# Designing an antibody Fv against dihydroneopterin aldolase

Target, dihydroneopterin aldolase from a Marinimicrobia bacterium: MYKFLIKEIKIFGYHGVYQEEIKNGQNFYITISYKNILNKKSTIKLENTIDYSEVVKIVSKRFNFRRYNLMENLSKDIHSDIKNNFNVKDLSVEIKKHNPAVGNDVKYISTIYNG

Starting Fv: VH: EVQLQQSGPELVKPGASVKMSCKASGYTFTYSYMHWVKQKPGQGLEWIGYIDTDDGKTKYNEKFKGKATLTSDKSSSTAYMELSSLTSEDSAVYYCARPQQFDYWGQGTLVTVSA VL: DIVMTQSPATLSVTPGDRVSLSCRASQSIDDELHWYRQKSHESPRLLIKYAKFLQSGIPSRFSGSGSGSDFTLSINSVEPEDVGVYYCQNALYGVSTFGSGTKLEIK

Computed backbone of the complex, before any changes:
């Protein structure tokens, strides 16, 4: 069994509830992880793996569909979109933003949705 | 640098069909949606629908179901709209626009339906 | 199903006037409202997003207010270049409905 990680897909957008986020926008960093299961005698072939560029497209399309106030809802919808297009196990969607509009020494905030 | 370049004006007869294009540049075409909007001369804006430019799924304003057909071609970064069974009520300028809040519009395609 | 009602239909003003354009939704759309200006023979241009946020490159004399179902676009001091038709747009849930427009004219 292999674990797959697409780390920090960078997409600019206006998601969030704070004035600066809606007006100015920011970069978001989206990390997708999942597992596949192959029997021990199976050889991994290109046609048996998920095309990473397709995952990035699905994430980008959801991200660009509309603005979300809450990262919880955006991550949940991205998760659903991926599940509807691919048969995967242990799917995780992380949405990270740097320098959030919260006080005091917070480097980033992440929302992680596992289903 | 985002540009939406629409095809030129069309003079067509009642009962015919017309197909117009919207070529996108300056962004990744398949990472978003394309919306279409109608404007009759001297009148307001009417939303027609959108297409997912990657998988071709559409949503239509009920008024335009059966009138408009949205398609796209990923290889040329071009969205298309076909209008069928044309009448004088279809004479209008037709715009393509990029979501979310339509910060980019095509220049419009004028369709004139004349006997 | 959501109907967007704009008033007045036409507004004739003198340069320097302060004006307000009204947009009302038939039910609450929270802050999912955008304003566009369309000059003669041009595509619509986004002015204000999410009821009150000025789009980049739009002059500060434009402002927006309101939430829920009642929205206002204000121009603090109208200039001759502001002539055109102003549309509000409901964008709730990724679909779209436009108001009928307010035509702004110079006397």
């Amino acid at each position: 069994m292999y674990k797959f990680l697409i780390k920090e897909i960078k997409i600019f957008g206006y998601h969030g509830v704070y004035q600066e986020e809606i007006k100015n926008g920011q970069n978001f960093y989206i990390t997708i992880s999942y597992k596949n299961i192959l029997n021990k005698k199976s050889t991994i072939k290109l046609e048996n793996t998920i095309d990473y560029s397709e995952v990035v497209k699905i994430v980008s399309k959801r991200f660009n569909f509309r603005r979300y106030n809450l990262m919880e809802n955006l991550s949940k919808d991205i998760h659903s979109d991926i599940k509807n297009n691919f048969n995967v196990k242990d799917l995780s969607v992380e949405i990270k933003k740097h320098n959030p509009a919260v006080g005091n020494d917070v480097k980033y905030i992440s929302t992680i949705y596992n289903g | 640098e985002v540009q939406l370049q629409q095809s030129g004006p069309e003079l067509v007869k009642p009962g015919a069909s017309v197909k117009m294009s919207c070529k996108a540049s300056g962004y990744t075409f398949t990472y978003s949606y394309m919306h279409w909007v109608k404007q009759k001369p001297g009148q307001g804006l009417e939303w027609i629908g959108y297409i997912d430019t990657d998988d071709g799924k559409t949503k239509y304003n009920e008024k335009f179901k059966g009138k408009a057909t949205l398609t796209s071609d990923k290889s040329s970064s071009t969205a298309y709209m076909e209008l069928s069974s044309l009448t004088s009520e279809d004479s209008a300028v037709y715009y393509c626009a990029r979501p979310q809040q339509f910060d980019y519009w095509g220049q419009g395609t004028l369709v004139t339906v004349s006997a | 199903d959501i109907v967007m009602t704009q008033s007045p239909a036409t507004l004739s003003v003198t340069p320097g006037d302060r004006v307000s354009l009204s947009c009302r939704a038939s039910q609450s759309i929270d802050d999912e409202l955008h304003w566009y200006r369309q000059k003669s023979h041009e595509s619509p241009r986004l002015l204000i997003k999410y009821a009150k946020f000025l789009q980049s490159g739009i002059p500060s004399r434009f402002s927006g207010s309101g939430s829920g179902s009642d929205f206002t676009l204000s121009i603090n001091s109208v200039e001759p270049e502001d002539v055109g038709v102003y549309y509000c747009q409901n964008a709730l849930y990724g679909v779209s409905t436009f108001g009928s427009g307010t035509k702004l004219e110079i006397k």

The site centered on a helical stretch of the target that included V56, K57, S60, K61, N64 and F65. The antibody's heavy chain (HC) covered this stretch, while its light chain (LC) reached a second helical patch at target Q19, I22 and K23. Target R66 and R67 lay in a neighboring loop. The surface therefore mixed positive charges with exposed hydrophobic groups.

Antibody residues always carry HC or LC here and are numbered sequentially along each chain, without a standard antibody scheme. All structures and binding changes came from computer prediction, and none was measured in the lab. Each mutant was built on the current lead, initially the starting Fv, and compared with it.

## The arginine loop and the lysine-bearing helix

LC E32D left predicted affinity essentially unchanged. The glutamate, in CDR-L1, had only grazed target R67, and the shorter aspartate made no consistent contact with the target. Giving up so marginal a contact apparently cost little. The starting Fv remained the current lead.

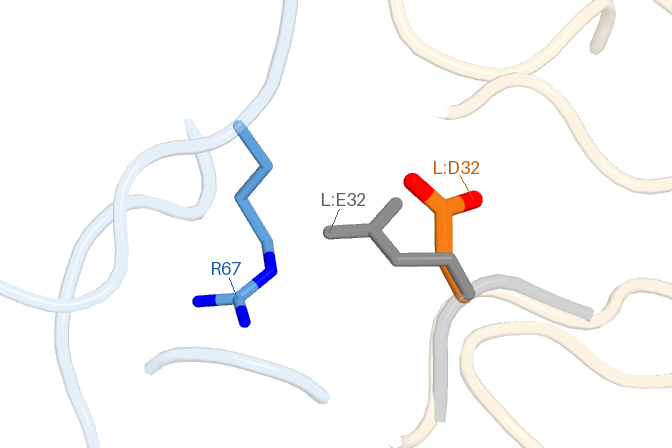
LC E32D is shown near target R67, with the old side chain in gray, the new one in orange and target residues in blue. Here and below, any dashes link polar atoms that lie close in one sampled model; the text follows the consensus of the predictions, so the two can differ.

HC Y33E+D54P produced a large predicted loss. In CDR-H1, HC Y33 had rested against target K61 and F65. In CDR-H2, HC D54 had formed salt bridges with target K57 and K61, despite lying near the like-charged target E54. The mutant could not be placed reliably on the target, so its own contacts were unknown. It lacked both an aromatic ring and a well-placed carboxylate, and proline also restricts the backbone, but these effects could not be separated. The pair was dropped.

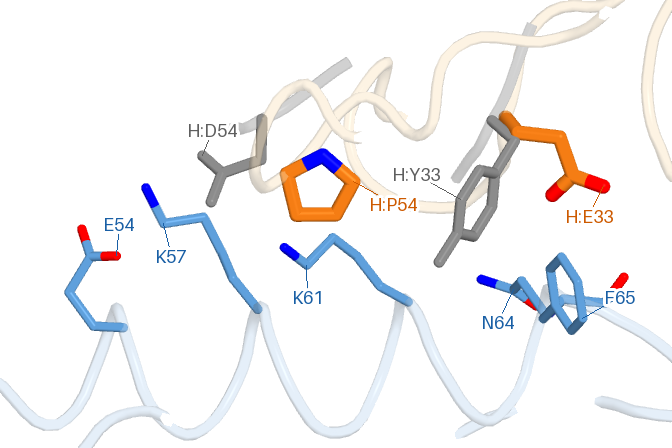
HC Y33E+D54P is overlaid on the earlier design's pose, beside target E54, K57, K61, N64 and F65.

HC Y33S alone was expected to reduce affinity, and it too was discarded. Its binding geometry was uncertain, but the single substitution showed that this tyrosine mattered to the prediction. A tyrosine ring can cover both a phenylalanine and the hydrocarbon stem of a lysine, as it had with target F65 and K61. Serine retains a hydroxyl but probably offered too little surface to do the same.

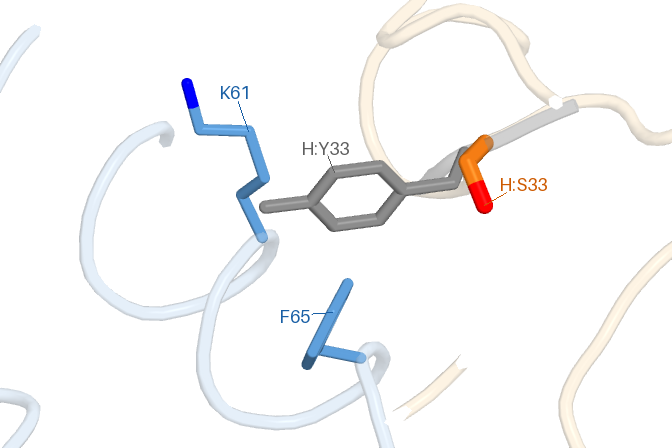
HC Y33S is shown with target K61 and F65.

With HC Y31E + LC K49R, predicted affinity fell sharply. HC Y31 had lain across target V56, K57 and S60 and made a backbone-mediated hydrogen bond to target N64. LC K49, a framework residue, had only brushed target Y14, I22 and K23. No dependable model of the complex emerged. Replacing a broad ring with a charged group next to a valine was the likelier cause, although the arginine could have contributed. Neither substitution was kept.

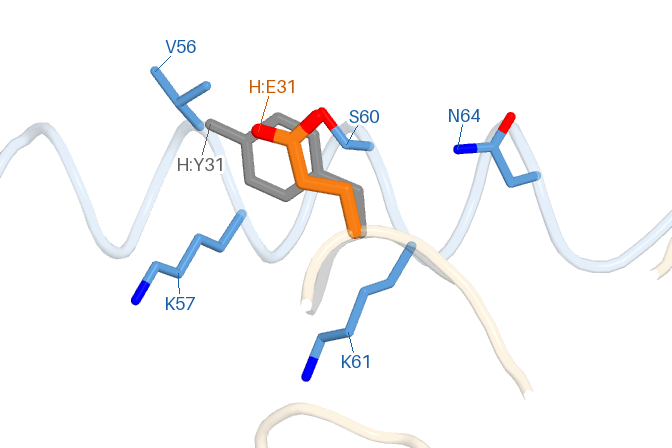
HC Y31E is shown against target V56, K57, S60, K61 and N64.

## The light-chain patch and the edge of CDR-H1

LC F53L+G94D gave a predicted loss. LC F53, in CDR-L2, had nestled against target Q19, I22 and K23, whereas LC G94, in CDR-L3, had scarcely reached target F65 and R66. The mutant's placement was unresolved. Leucine may have covered the patch less well than the flat ring, or aspartate may have disturbed a loop that relied on glycine's flexibility. The starting Fv was still the current lead.

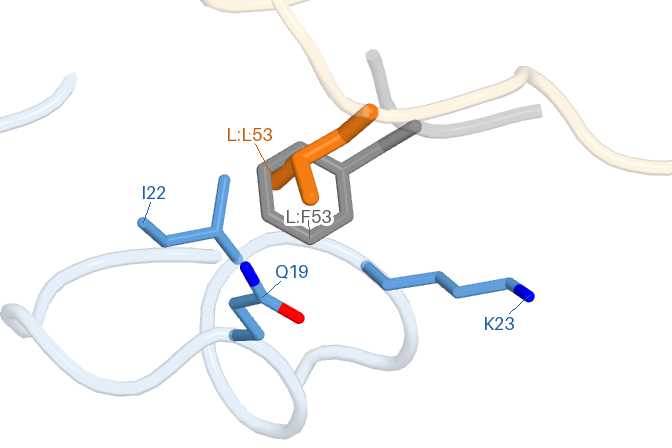
LC F53L is shown beside target Q19, I22 and K23.

HC T30V was expected to enhance affinity. The threonine, in CDR-H1, had been at the fringe of target K57 and K61, and the valine settled against target K57. The two side chains have nearly the same shape, but valine carries a methyl in place of the hydroxyl, which plausibly suited the lysine's nonpolar stem. Elsewhere, HC Q100 in CDR-H3 gained a hydrogen bond to the backbone of target F63, so part of the benefit may have been indirect. This mutant became the current lead.

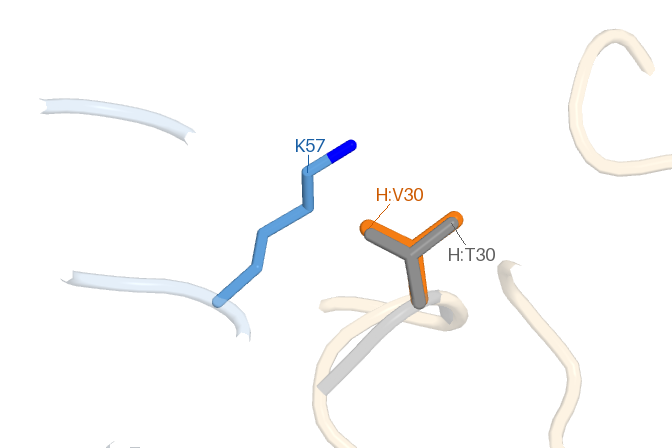
HC T30V is shown next to target K57.

Predicted affinity decreased with HC Y31W + LC K49W. Tryptophan at HC position 31 preserved the tyrosine's contacts with target V56, K57, S60 and N64. In the current lead, LC K49 had leaned on target K23 and hydrogen-bonded to its backbone; the tryptophan there met target Y14 and I22 instead. The bond from HC Q100 to target F63 also disappeared. The added hydrophobic surface may not have repaid the lost hydrogen bonds, though neither tryptophan could be blamed alone. Both were set aside.

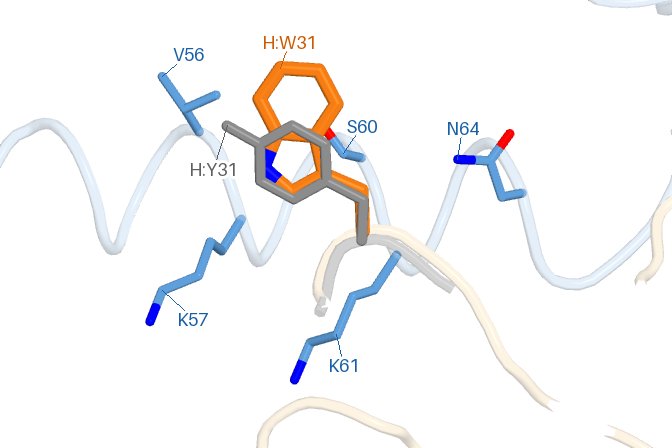
HC Y31W is shown with target V56, K57, S60, K61 and N64.

## The heavy-chain loops along the helix

A large predicted loss followed HC D54T, which was not retained. The aspartate had lain against target K57 and K61 and paired with both charges, and without it the model found no convincing way to seat the Fv. A neutral threonine would relieve any repulsion from target E54, but it cannot form salt bridges. The result suggested that attraction to the lysines outweighed the nearby like charge.

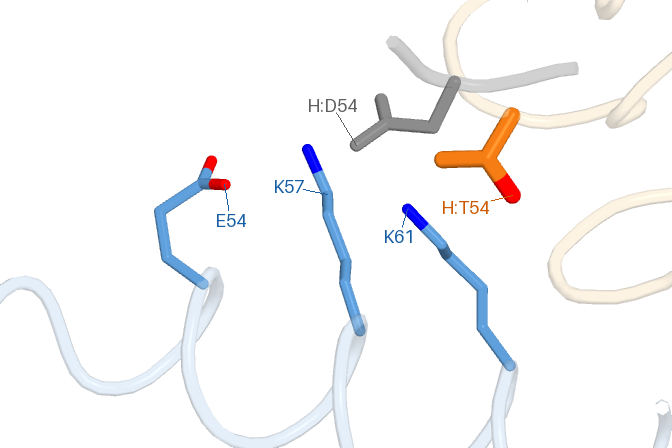
HC D54T is shown among target E54, K57 and K61.

HC Y31V+Y33D was expected to reduce affinity severely. It removed both CDR-H1 rings, which together had covered target V56, K57, S60, K61 and F65, and the resulting complex was too uncertain to read. Valine is hydrophobic but short, while aspartate would bring a charge close to target F65. Neither seemed a good replacement for a broad aromatic face, and the current lead stood.

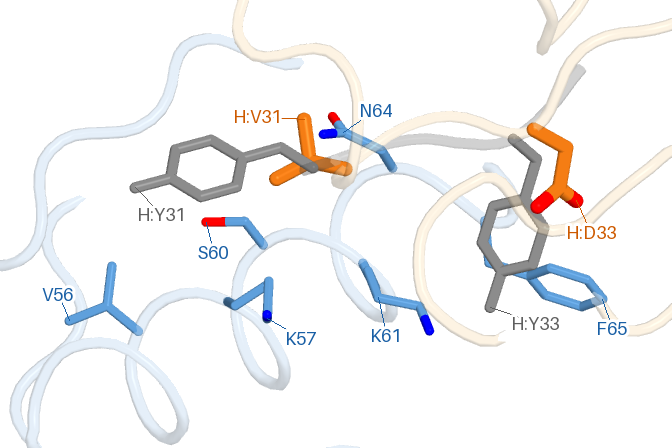
HC Y31V+Y33D is shown facing target V56, K57, S60, K61, N64 and F65.

Predicted affinity also dropped steeply for HC Q100E + LC K49E. HC Q100 had contacted target N64 and R66 and hydrogen-bonded to the backbone of target F63, while LC K49 had bonded to the backbone of target K23. The mutant yielded no trustworthy arrangement. Acids might look attractive near so many basic residues, but a glutamate side chain cannot donate a hydrogen bond to a backbone carbonyl as glutamine and lysine can. That may explain the loss, although the two positions were not tested separately. The pair was abandoned.

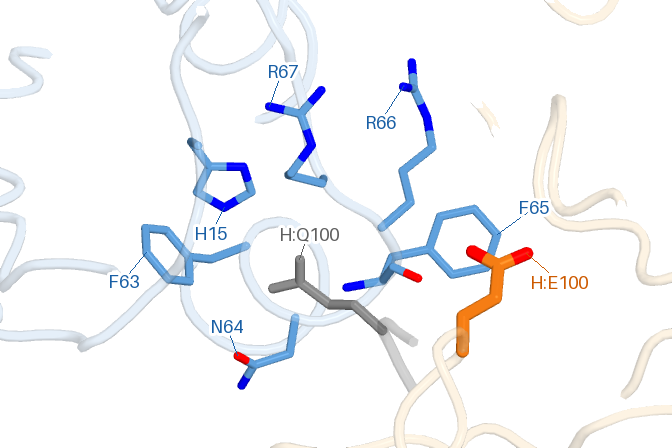
HC Q100E is superimposed on the earlier design's pose, near target H15, F63, N64, F65, R66 and R67.

HC Y31E+Y50L brought a large predicted loss. Besides taking the HC Y31 ring away from target V56, K57 and S60, it removed the CDR-H2 tyrosine that had lain against target F65. The Fv's position was again poorly defined. Both mutants containing HC Y31E had fared badly, which cast suspicion on the glutamate and left the leucine's own effect unknown. The HC T30V design remained the current lead.

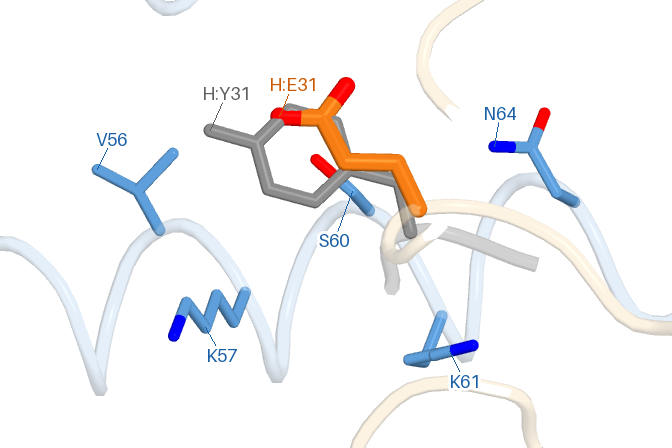
HC Y31E is shown alongside target V56, K57, S60, K61 and N64.

## The CDR loops around target K57, N64, R66 and R67

LC D31Q+L92Y gave a predicted gain. LC D31, in CDR-L1, had formed a salt bridge with target R67, whereas the glutamine only skimmed target I22, R67 and N69. Neither leucine nor tyrosine at LC position 92, in CDR-L3, made lasting contact with the target. The new interactions came from their neighbors: LC E32 took over the salt bridge to target R67, and LC Y93 came to rest against target R66. The pair may have helped by repositioning these loops, though the contacts did not show which substitution was responsible. Both were carried into the current lead.

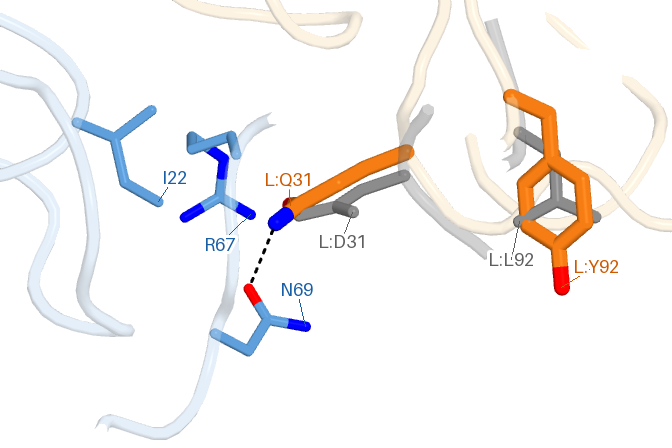
LC D31Q+L92Y is shown with target I22, R67 and N69.

HC D54E + LC Y50F was expected to reduce affinity. In the current lead, HC D54 contacted target K57, formed a salt bridge with it and sat near target E54, and the glutamate did the same. Phenylalanine at LC position 50, in CDR-L2, kept the tyrosine's contacts with target I22 and R67 and added target Y14. The contacts did not account for the loss. Even this conservative pair, a longer acid and a ring without its hydroxyl, was not carried forward.

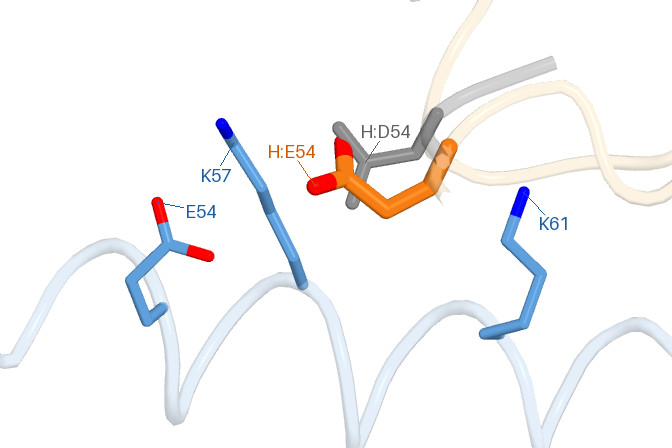
HC D54E is shown near target E54, K57 and K61.

Predicted affinity increased with HC S32F + LC Y93D. The CDR-H1 serine had hardly reached target N64, and the larger phenylalanine lay against it. At LC position 93, aspartate turned a simple packing contact with target R66 into a salt bridge. HC D54 also regained contact with target K61. Added surface and a complementary charge were both plausible sources of the gain, and the double mutant became the current lead.

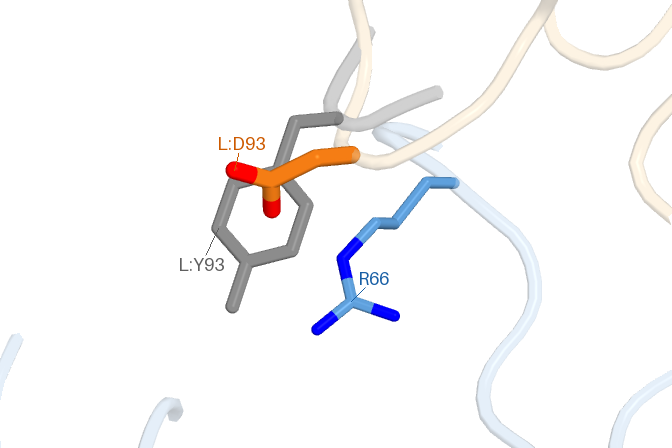
LC Y93D is shown beside target R66.

HC Y31N+F32S caused a large predicted loss and was discarded. Asparagine kept the contact with target S60 and the backbone-mediated bond to target N64, but no longer covered target V56 and K57. Restoring serine at HC position 32 left only a glancing contact with target N64. HC D55 gained a salt bridge to target K61, while HC D54 stopped packing against that lysine. The surviving polar interactions apparently could not make up for the two missing rings.

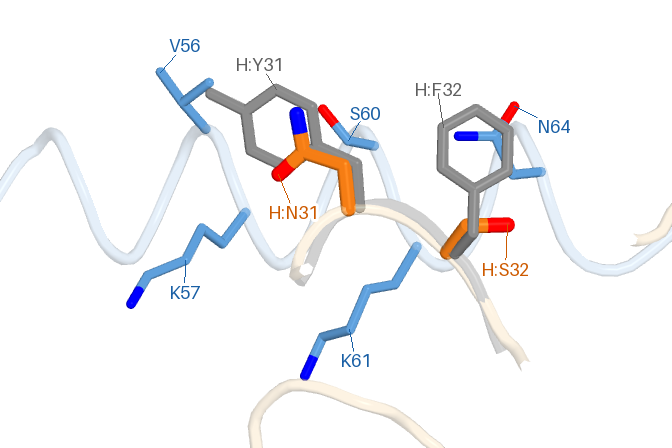
HC Y31N+F32S is shown against target V56, K57, S60, K61 and N64.

## The interface as a whole

The best design combined HC T30V+S32F with LC D31Q+L92Y+Y93D. It showed a large predicted gain over the starting Fv, and its interface was modelled with confidence.

Final Fv: VH: EVQLQQSGPELVKPGASVKMSCKASGYTFVYFYMHWVKQKPGQGLEWIGYIDTDDGKTKYNEKFKGKATLTSDKSSSTAYMELSSLTSEDSAVYYCARPQQFDYWGQGTLVTVSA VL: DIVMTQSPATLSVTPGDRVSLSCRASQSIDQELHWYRQKSHESPRLLIKYAKFLQSGIPSRFSGSGSGSDFTLSINSVEPEDVGVYYCQNAYDGVSTFGSGTKLEIK

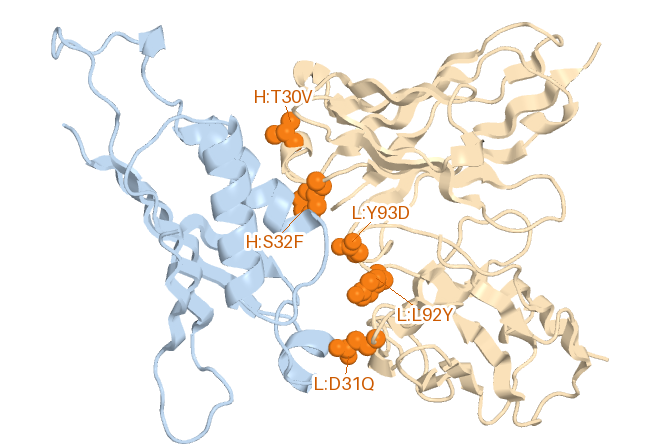
The final complex is shown with the target in pale blue, the Fv in pale orange and the side chains that differ from the start as orange spheres.

The predictions favored a binder that covered the lysine-bearing helix with nonpolar and aromatic side chains. Single substitutions supported valine at HC position 30, against target K57, and tyrosine at HC position 33, against target K61 and F65. Combined substitutions pointed, less directly, to keeping HC Y31 over target V56, K57 and S60, and HC F32 against target N64. HC Y50 also covered target F65, while LC Y50 and LC F53 covered the patch around target I22.

Acids were favored where they could pair with a particular basic residue. The clearest case was HC D54, between target K57 and K61. In the final model it was joined by HC D52 at target K61, LC E32 at target R67 and LC D93 at target R66. HC Q100 supplied a neutral hydrogen-bonding group for the backbone of target F63.

The predictions argued against replacing the CDR-H1 rings with small or acidic residues, and against removing the charge at HC position 54. They also disfavored placing acids at HC Q100 and LC K49 together, so a basic target surface was not enough to justify adding negative charge wherever it would fit.